# Substitutions in a nanobody against a tail assembly chaperone

A helical leucine with an aspartate just before it marked this site on the target, a tail assembly chaperone (possibly one domain of it). The starting nanobody set CDR2 against that leucine and CDR3 against a methionine-rich surface.

Target: MAAKNDDLRVGYDIVFADGATRKIKPLTIRQLRSFMKVMDKMQDLDTEDTTQSMSDEDIDNMVEAAAIALSKVDKELSEDSDALEDALDLRCFGALMAASMGNDPNLDQ

Starting nanobody: QVQLQESGGGLVQPGGSLRLSCAASGSPYIPFLTGWYRQPPGKQREWVATILKSGVAEYADSVKGRFAISRDNAKNTVYLQMNDLKPEDTAVYYCNAFGRLEFSWGQGTQVTVSS

Structure prediction before any mutation:
């Protein structure tokens, strides 16, 4: 059996709003393609003030981004949007985004 | 590449107030998410508050009712208003921001609450 290299990849333990801890690693290229499309929907570049209240669409986009980030870690959760909404709050969402970009959500560089 | 600069820290007596700023530069985008964290002496960095581009915010229980996070998109700056400060609020305060596949930390600003 070839030695698995999972423990050589940097991952960060994040506690979600459902109480579970999940180890999040940087996004793969496949995840990035989908993730970039979601980010474009959440990010206006230049023409609009972004003073709108949080909408159902904003929530859906956040859940979609989280689902992409969790697709290799907790596939069952990533495919259940209701459960995922219950597992997310702004604290863990921020940490999830940091870890997805390869940054330690809890440490300075 | 987004760069973050914290400012507004200092020495204050218990019960006092400070307003921290987290100014973002180097990107035309307003970050989707900006967070404040703090690292008390000898402890790990802990979450304080997060604000979305939309203005929706959440706070750690230990600061609810005393701290208020806000943003000024024209200046690409996020603020943390800290009222009724206590000695346990003493820490280096860091901001971070996420958006457009960029995640960045600031360098930190020291807040000391002491008699």
């Amino acid at each position: 059996m070839a030695a698995k290299n999972d423990d050589l990849r940097v991952g960060y333990d994040i506690v979600f709003a459902d109480g579970a801890t999940r180890k999040i690693k940087p996004l793969t290229i496949r995840q990035l393609r989908s993730f970039m499309k979601v980010m474009d929907k959440m990010q206006d570049l230049d023409t609009e003030d972004t003073t709108q209240s949080m909408s159902d669409e904003d929530i859906d986009n956040m859940v979609e981004a989280a689902a992409i980030a969790l697709s290799k870690v907790d596939k069952e959760l990533s495919e259940d949007s209701d459960a995922l909404e219950d597992a997310l709050d702004l604290r863990c969402f921020g940490a999830l985004m940091a870890a997805s970009m390869g940054n330690d959500p809890n440490l300075d560089q | 590449q987004v760069q973050l600069q914290e400012s507004g820290g200092g020495l204050v007596q218990p019960g006092g107030s400070l307003r921290l700023s987290c100014a973002a530069s180097g990107s035309p985008y307003i970050p989707f998410l900006t967070g404040w964290y703090r690292q008390p002496p000898g402890k790990q960095r802990e979450w304080v508050a997060t604000i979305l581009k939309s203005g929706v915010a959440e706070y750690a229980d230990s600061v609810k009712g005393r701290f208020a996070i806000s943003r000024d998109n024209a200046k690409n700056t996020v603020y943390l208003q800290m009222n009724d400060l206590k000695p346990e609020d003493t820490a280096v305060y860091y901001c971070n921001a996420f958006g457009r596949l960029e995640f960045s930390w600031g360098q930190g600003t020291q807040v000391t609450v002491s008699s």

All structures and binding effects here were computed, and none was measured in a laboratory. Each candidate was compared with the parent sequence, the best design up to that point. Numbering is sequential along each chain, and residues belong to the nanobody unless marked as the target's.

## E58Q and G99V

E58 in CDR2 lay against target L90 and hydrogen-bonded to its backbone, close to the like charge of target D89. G99 in CDR3 grazed target Q43. Predicted affinity was higher, and this candidate became the parent sequence. Q58 kept both L90 interactions, while V99 had no steady contact. Relief of repulsion was plausible, though neither substitution was isolated.

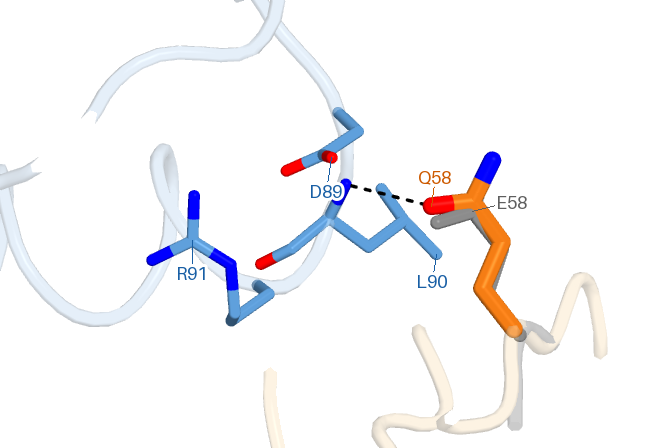
E58Q beside target D89, L90 and R91, with the old side chain gray, the new one orange and target residues blue. Here and below, any dashes link polar atoms that lie close in one sampled model; some don't hold up in repeat predictions, and the text doesn't count them.

## L33K and T50P

L33 in CDR1 rested on target F93 and G94, and T50 in CDR2 on target L90. Predicted affinity was far lower, with no reliable binding pose. Lysine may have brought charge into a nonpolar contact, and proline may have distorted its strand.

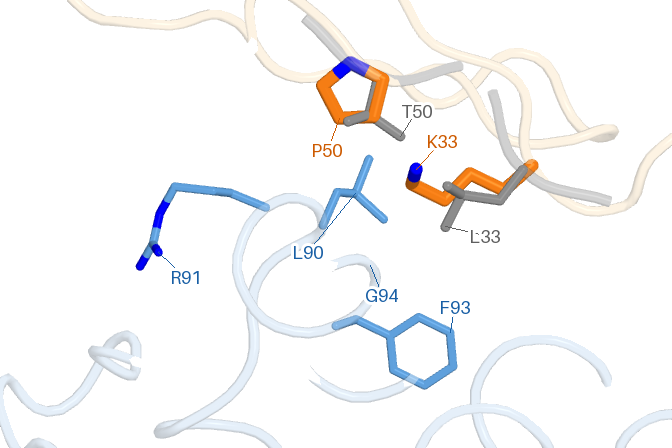
L33K and T50P near target L90, F93 and G94.

## L33Q and V56L

L33 covered target F93 and G94, while V56 in CDR2 touched target M54. This pair gave lower predicted affinity. L56 still met M54, but Q33 retained only F93, suggesting that a polar amide suited this patch less than leucine.

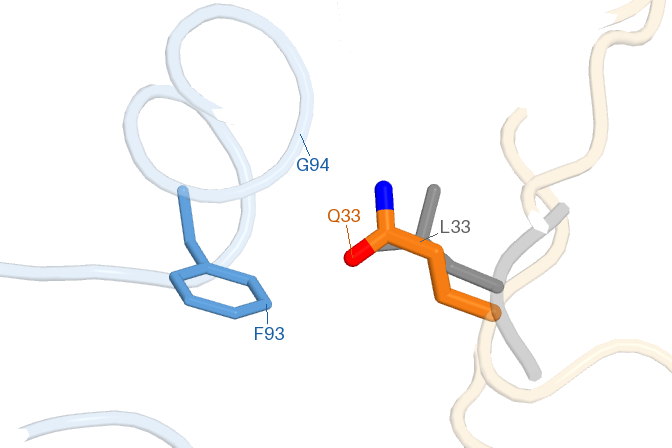
L33Q with target F93 and G94.

## L52M and S54D

L52 in CDR2 sat among target M54, M62 and L90, and S54 brushed target Q52, S53 and M54. Predicted affinity fell. M52 kept the same partners and D54 leaned on target M54, but L33 lost target G94. Methionine's flexibility or the added charge could have been responsible.

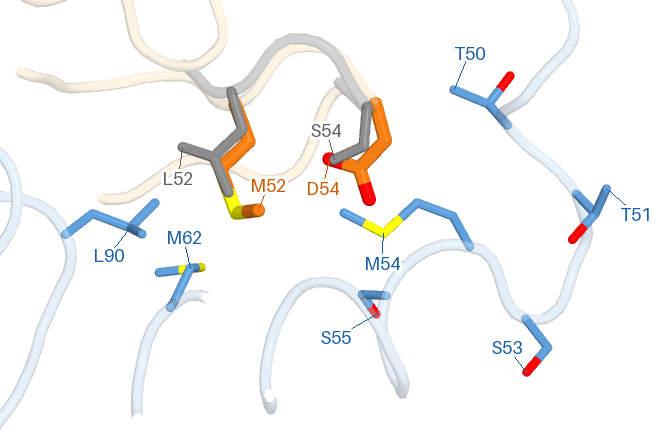
L52M and S54D near target M54, M62 and L90.

## K53S and F103Y

K53 in CDR2 formed a salt bridge with target D46, and F103 in CDR3 lay on target A98 and N103. The candidate had lower predicted affinity. Y103 preserved its contacts, but S53 made no lasting ones and framework W105 lost target L107. The missing salt bridge was a likely cost.

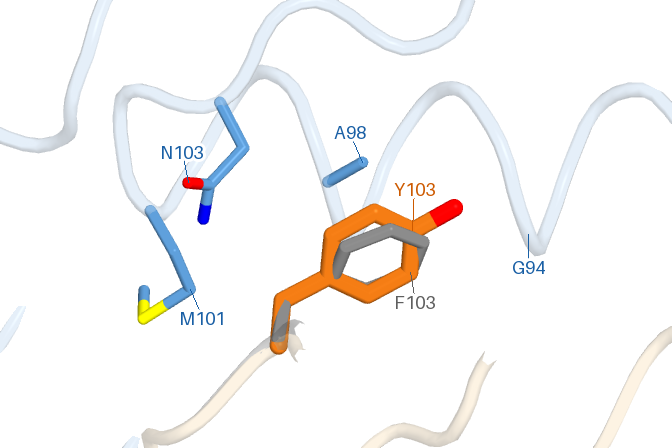
F103Y beside target A98 and N103.

## S54T and R100K

S54 skimmed target residues 52 to 54, while R100 in CDR3 paired with target D40 and touched target Q43. Predicted affinity was about the same, so the parent sequence stayed. K100 preserved both interactions, suggesting that either positive side chain could serve. T54 settled on target M54, and I30 reached target T47.

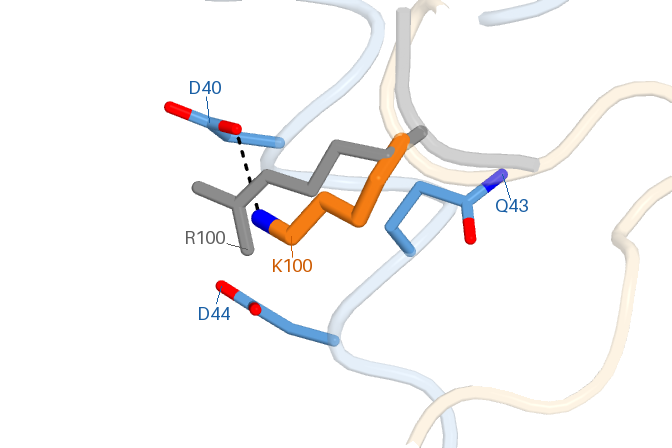
R100K with target D40, Q43 and D44.

## T50Y and F98I

T50 touched target L90, and F98 in CDR3 spanned target F35, M39, M97 and M101. Together the substitutions lowered predicted affinity. Y50 added target R91 and G94, and Q58 hydrogen-bonded to target D89. However, I98 kept only M97, L33 lost both its partners, and L101 lost target M101. Diminished hydrophobic packing probably outweighed the gains.

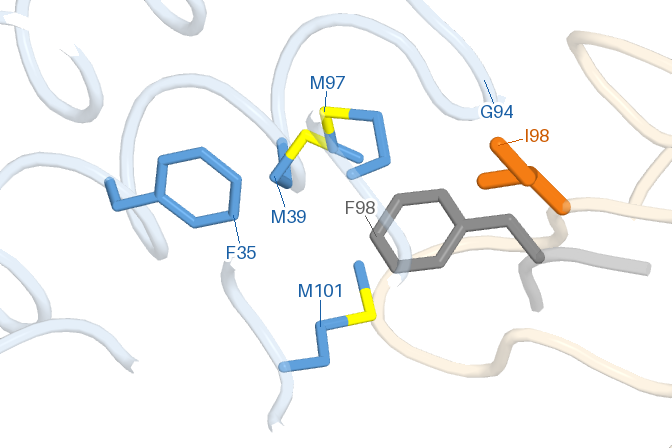
F98I among target F35, M39, M97 and M101.

## L33E and F103H

L33 contacted target F93 and G94, and F103 met target A98 and N103. Predicted affinity dropped sharply, and the complex could not be modelled confidently. Both positions became more polar, and burying a carboxylate at 33 may have been especially costly.

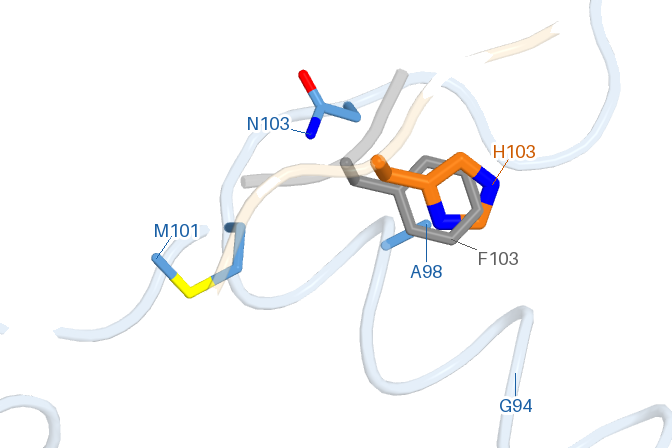
F103H near target A98, M101 and N103.

## S54G, L101V and F103L

S54 was at the interface's edge near target M54. In CDR3, L101 touched target F35, M36, M39 and M101, and F103 touched target A98 and N103. Little changed in predicted affinity, and the parent sequence was retained. All the smaller replacements kept their partners. New backbone hydrogen bonds, from P28 to target D46 and I30 to target D44, may have offset packing lost by L33 and F98.

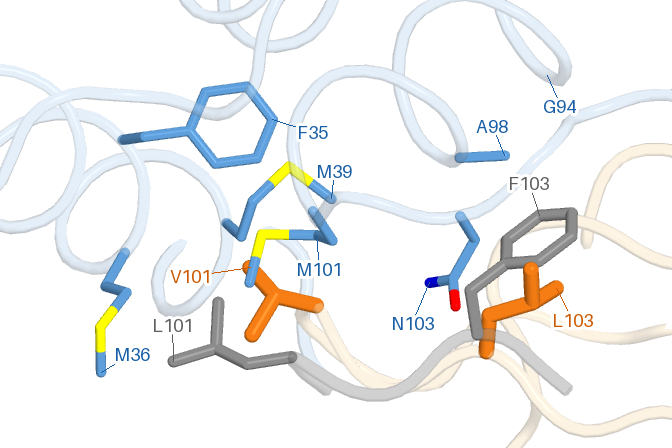
L101V and F103L near target F35, M36, M39, A98 and N103.

## L52W and V56N

L52 nestled against target M54, M62 and L90, with V56 also on that M54. The result was much lower predicted affinity and no dependable pose. Tryptophan may have been too bulky, while asparagine gave up a nonpolar surface.

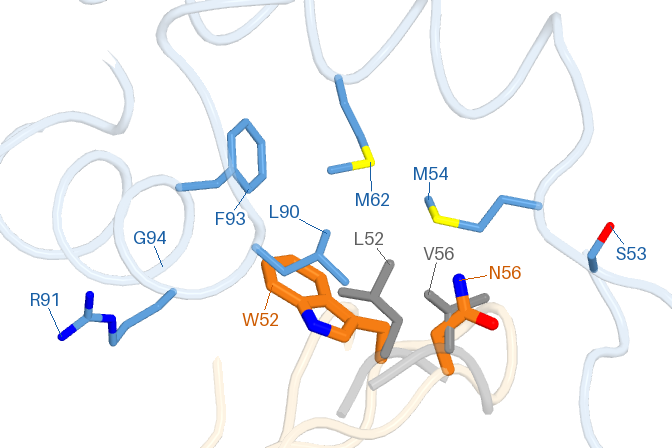
L52W and V56N near target M54, M62 and L90.

## L52F, A57T and F103Q

L52 and, faintly, its CDR2 neighbor A57 touched target L90, while F103 covered target A98 and N103. Predicted affinity was far lower, and the binding geometry was uncertain. Crowding at 52 or polarity at 103 could each have contributed.

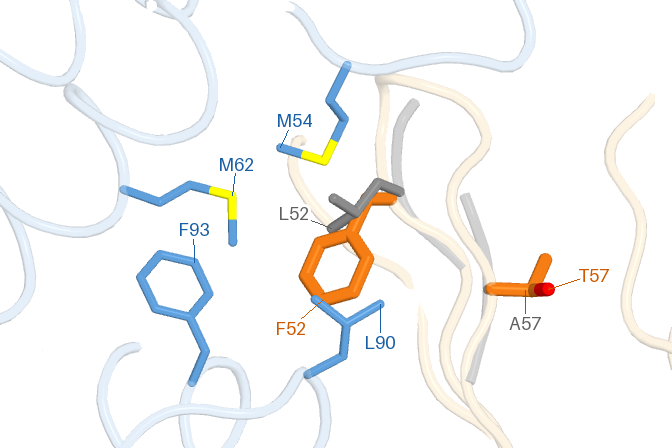
L52F and A57T laid onto the earlier design's pose, near target M54, M62 and L90.

## L52R and S54R

L52 occupied the patch formed by target M54, M62 and L90, with S54 at its rim. A steep fall in predicted affinity followed, without a trustworthy pose. Long, charged arginines probably matched this nonpolar surface poorly.

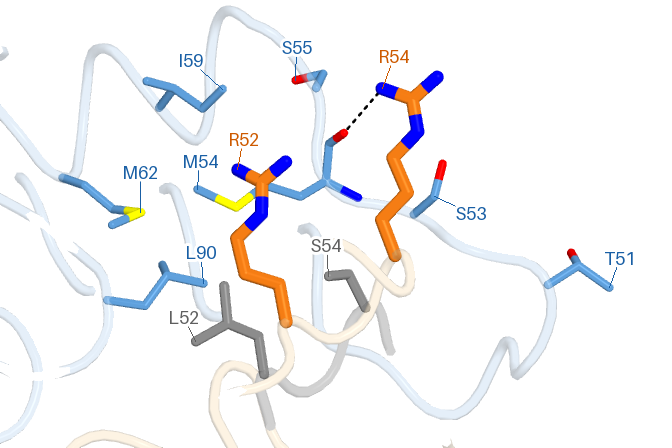
L52R and S54R near target M54, I59, M62 and L90.

## I30T and Q58E

I30 in CDR1 had no steady partner, and Q58 hydrogen-bonded to the backbone of target L90. Predicted affinity held roughly level, leaving the parent sequence in place. E58 kept that bond but again faced target D89, while T30 grazed target Q43 and L45. F32 and S54 gained contacts with target D58, so either the repulsion was modest or these compensated.

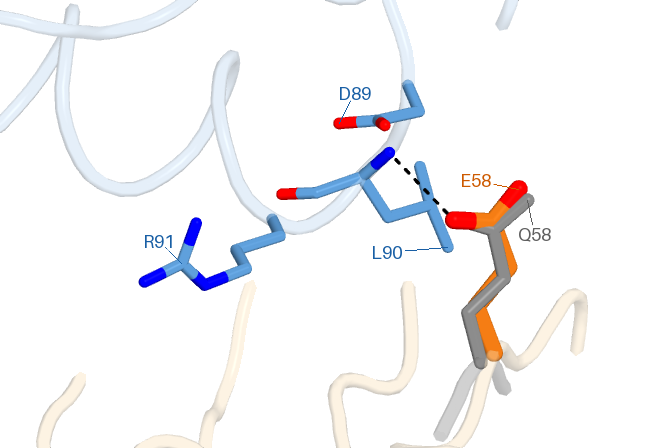
Q58E beside target D89, L90 and R91.

## L52F and K53S

L52 met target M54, M62 and L90, and K53 paired with target D46. Predicted affinity came out far lower, with no convincing pose. K53S had cost less in its earlier pairing, which pointed toward phenylalanine fitting poorly at 52.

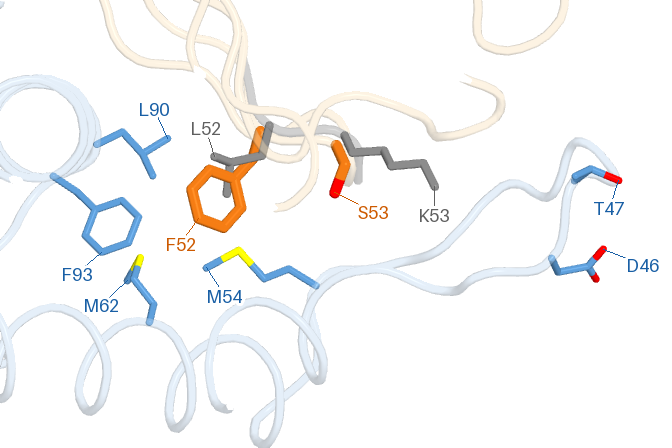
L52F and K53S near target D46, M54, M62 and L90.

## V56L and L101I

V56 touched target M54, and L101 lay across target F35, M36, M39 and M101. Predicted affinity rose, and both substitutions entered the parent sequence. L56 stayed on M54 while I101 kept only F35, so the contacts did not explain the gain. The result did cast L33Q as the likelier liability in the earlier V56L candidate.

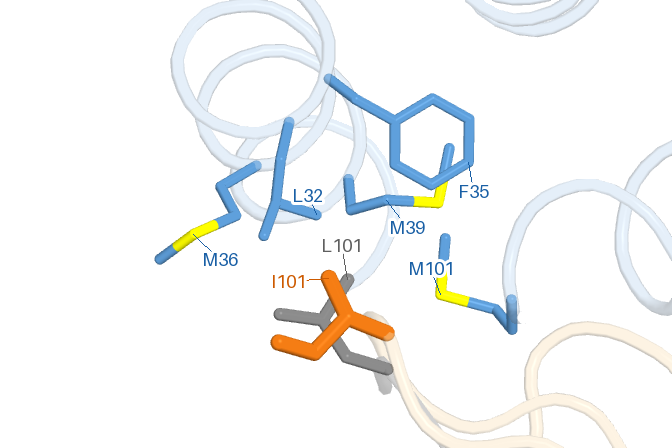
L101I near target F35, M36, M39 and M101.

## A57I and Q58I

A57 barely reached target L90, whereas Q58 both lay against it and hydrogen-bonded to its backbone. This candidate's predicted affinity was much lower, and its pose was unresolved. Isoleucine's side chain could not supply that bond, and extra bulk at 57 may have interfered too.

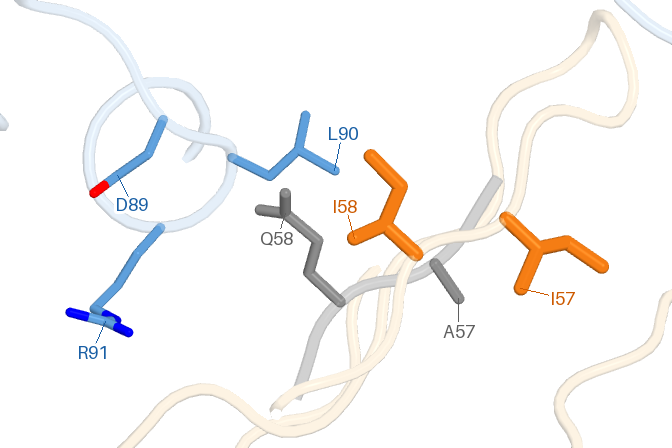
A57I and Q58I beside target D89, L90 and R91.

## I30T, G55Y and E102D

None of I30 in CDR1, G55 in CDR2 or E102 in CDR3 had a steady target contact. Higher predicted affinity made this the parent sequence. T30 formed a backbone hydrogen bond to target Q43, Y55 rested on target M54, and D102 remained unengaged. F32 traded target M62 and F93 for M39, Q43 and M97, and L52 also lost M62. The new contacts probably helped, but no single substitution could be credited.

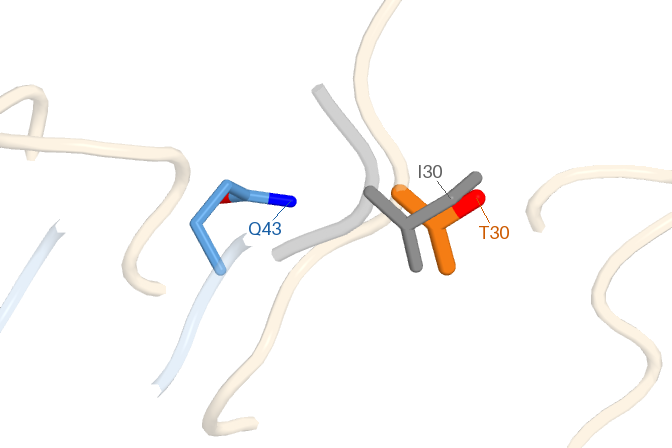
I30T with target Q43.

## Y55H and F98Y

Y55 lay on target M54, and F98 on target M39, M97, A98 and M101. Predicted affinity declined. H55 made no steady contact, and L33 lost target G94. Y98 hydrogen-bonded to the backbone of target G94 and A98, as K53 did to that of target L45, but its packing shrank to M97. The new bonds apparently failed to repay the lost nonpolar contact.

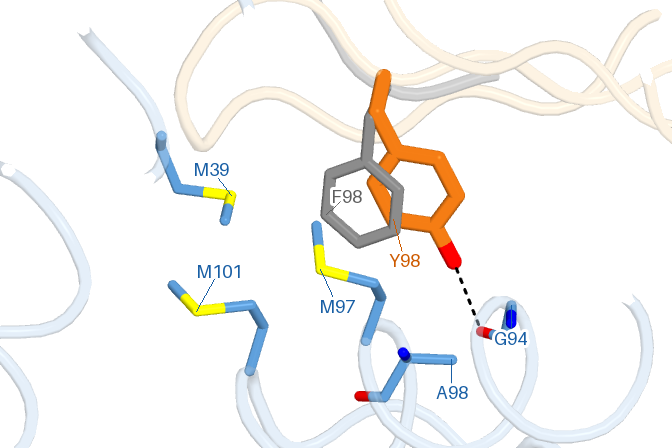
F98Y among target M39, G94, M97, A98 and M101.

## What this target wants from a binder

The best design carried I30T, G55Y, V56L, E58Q, G99V, L101I and E102D. Its modelled interface was confident, and its predicted affinity was far higher than at the start.

Final nanobody: QVQLQESGGGLVQPGGSLRLSCAASGSPYTPFLTGWYRQPPGKQREWVATILKSYLAQYADSVKGRFAISRDNAKNTVYLQMNDLKPEDTAVYYCNAFVRIDFSWGQGTQVTVSS

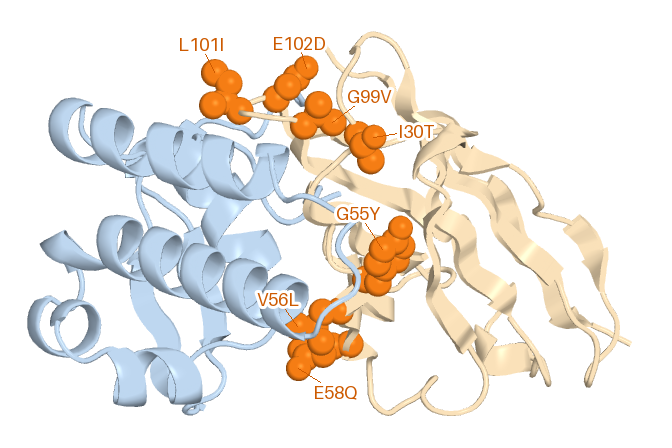
The final complex, with the target pale blue, the nanobody pale orange and side chains differing from the start as orange spheres.

The predictions favored hydrophobic side chains of well-matched size: L33 on target F93 and G94, L52 on target L90, and F98 against target M39, M97 and M101. In the final model, F32 and I101 shared that methionine-rich surface, while Y55 and L56 covered target M54 and I59. Positions 101 and 103 tolerated smaller nonpolar residues.

Among polar contacts, they favored a hydrogen-bonding side chain at 58 for the backbone of target L90, and arginine or lysine at 100 for target D40. Lysine was also preferred at 53, although it ended against target Q43, L45 and T47 rather than D46.

The predictions argued against polar or charged residues at 33, aromatics or arginine at 52, isoleucine or tyrosine at 98, and histidine or glutamine at 103. Because every candidate combined substitutions, each of these preferences remained an inference.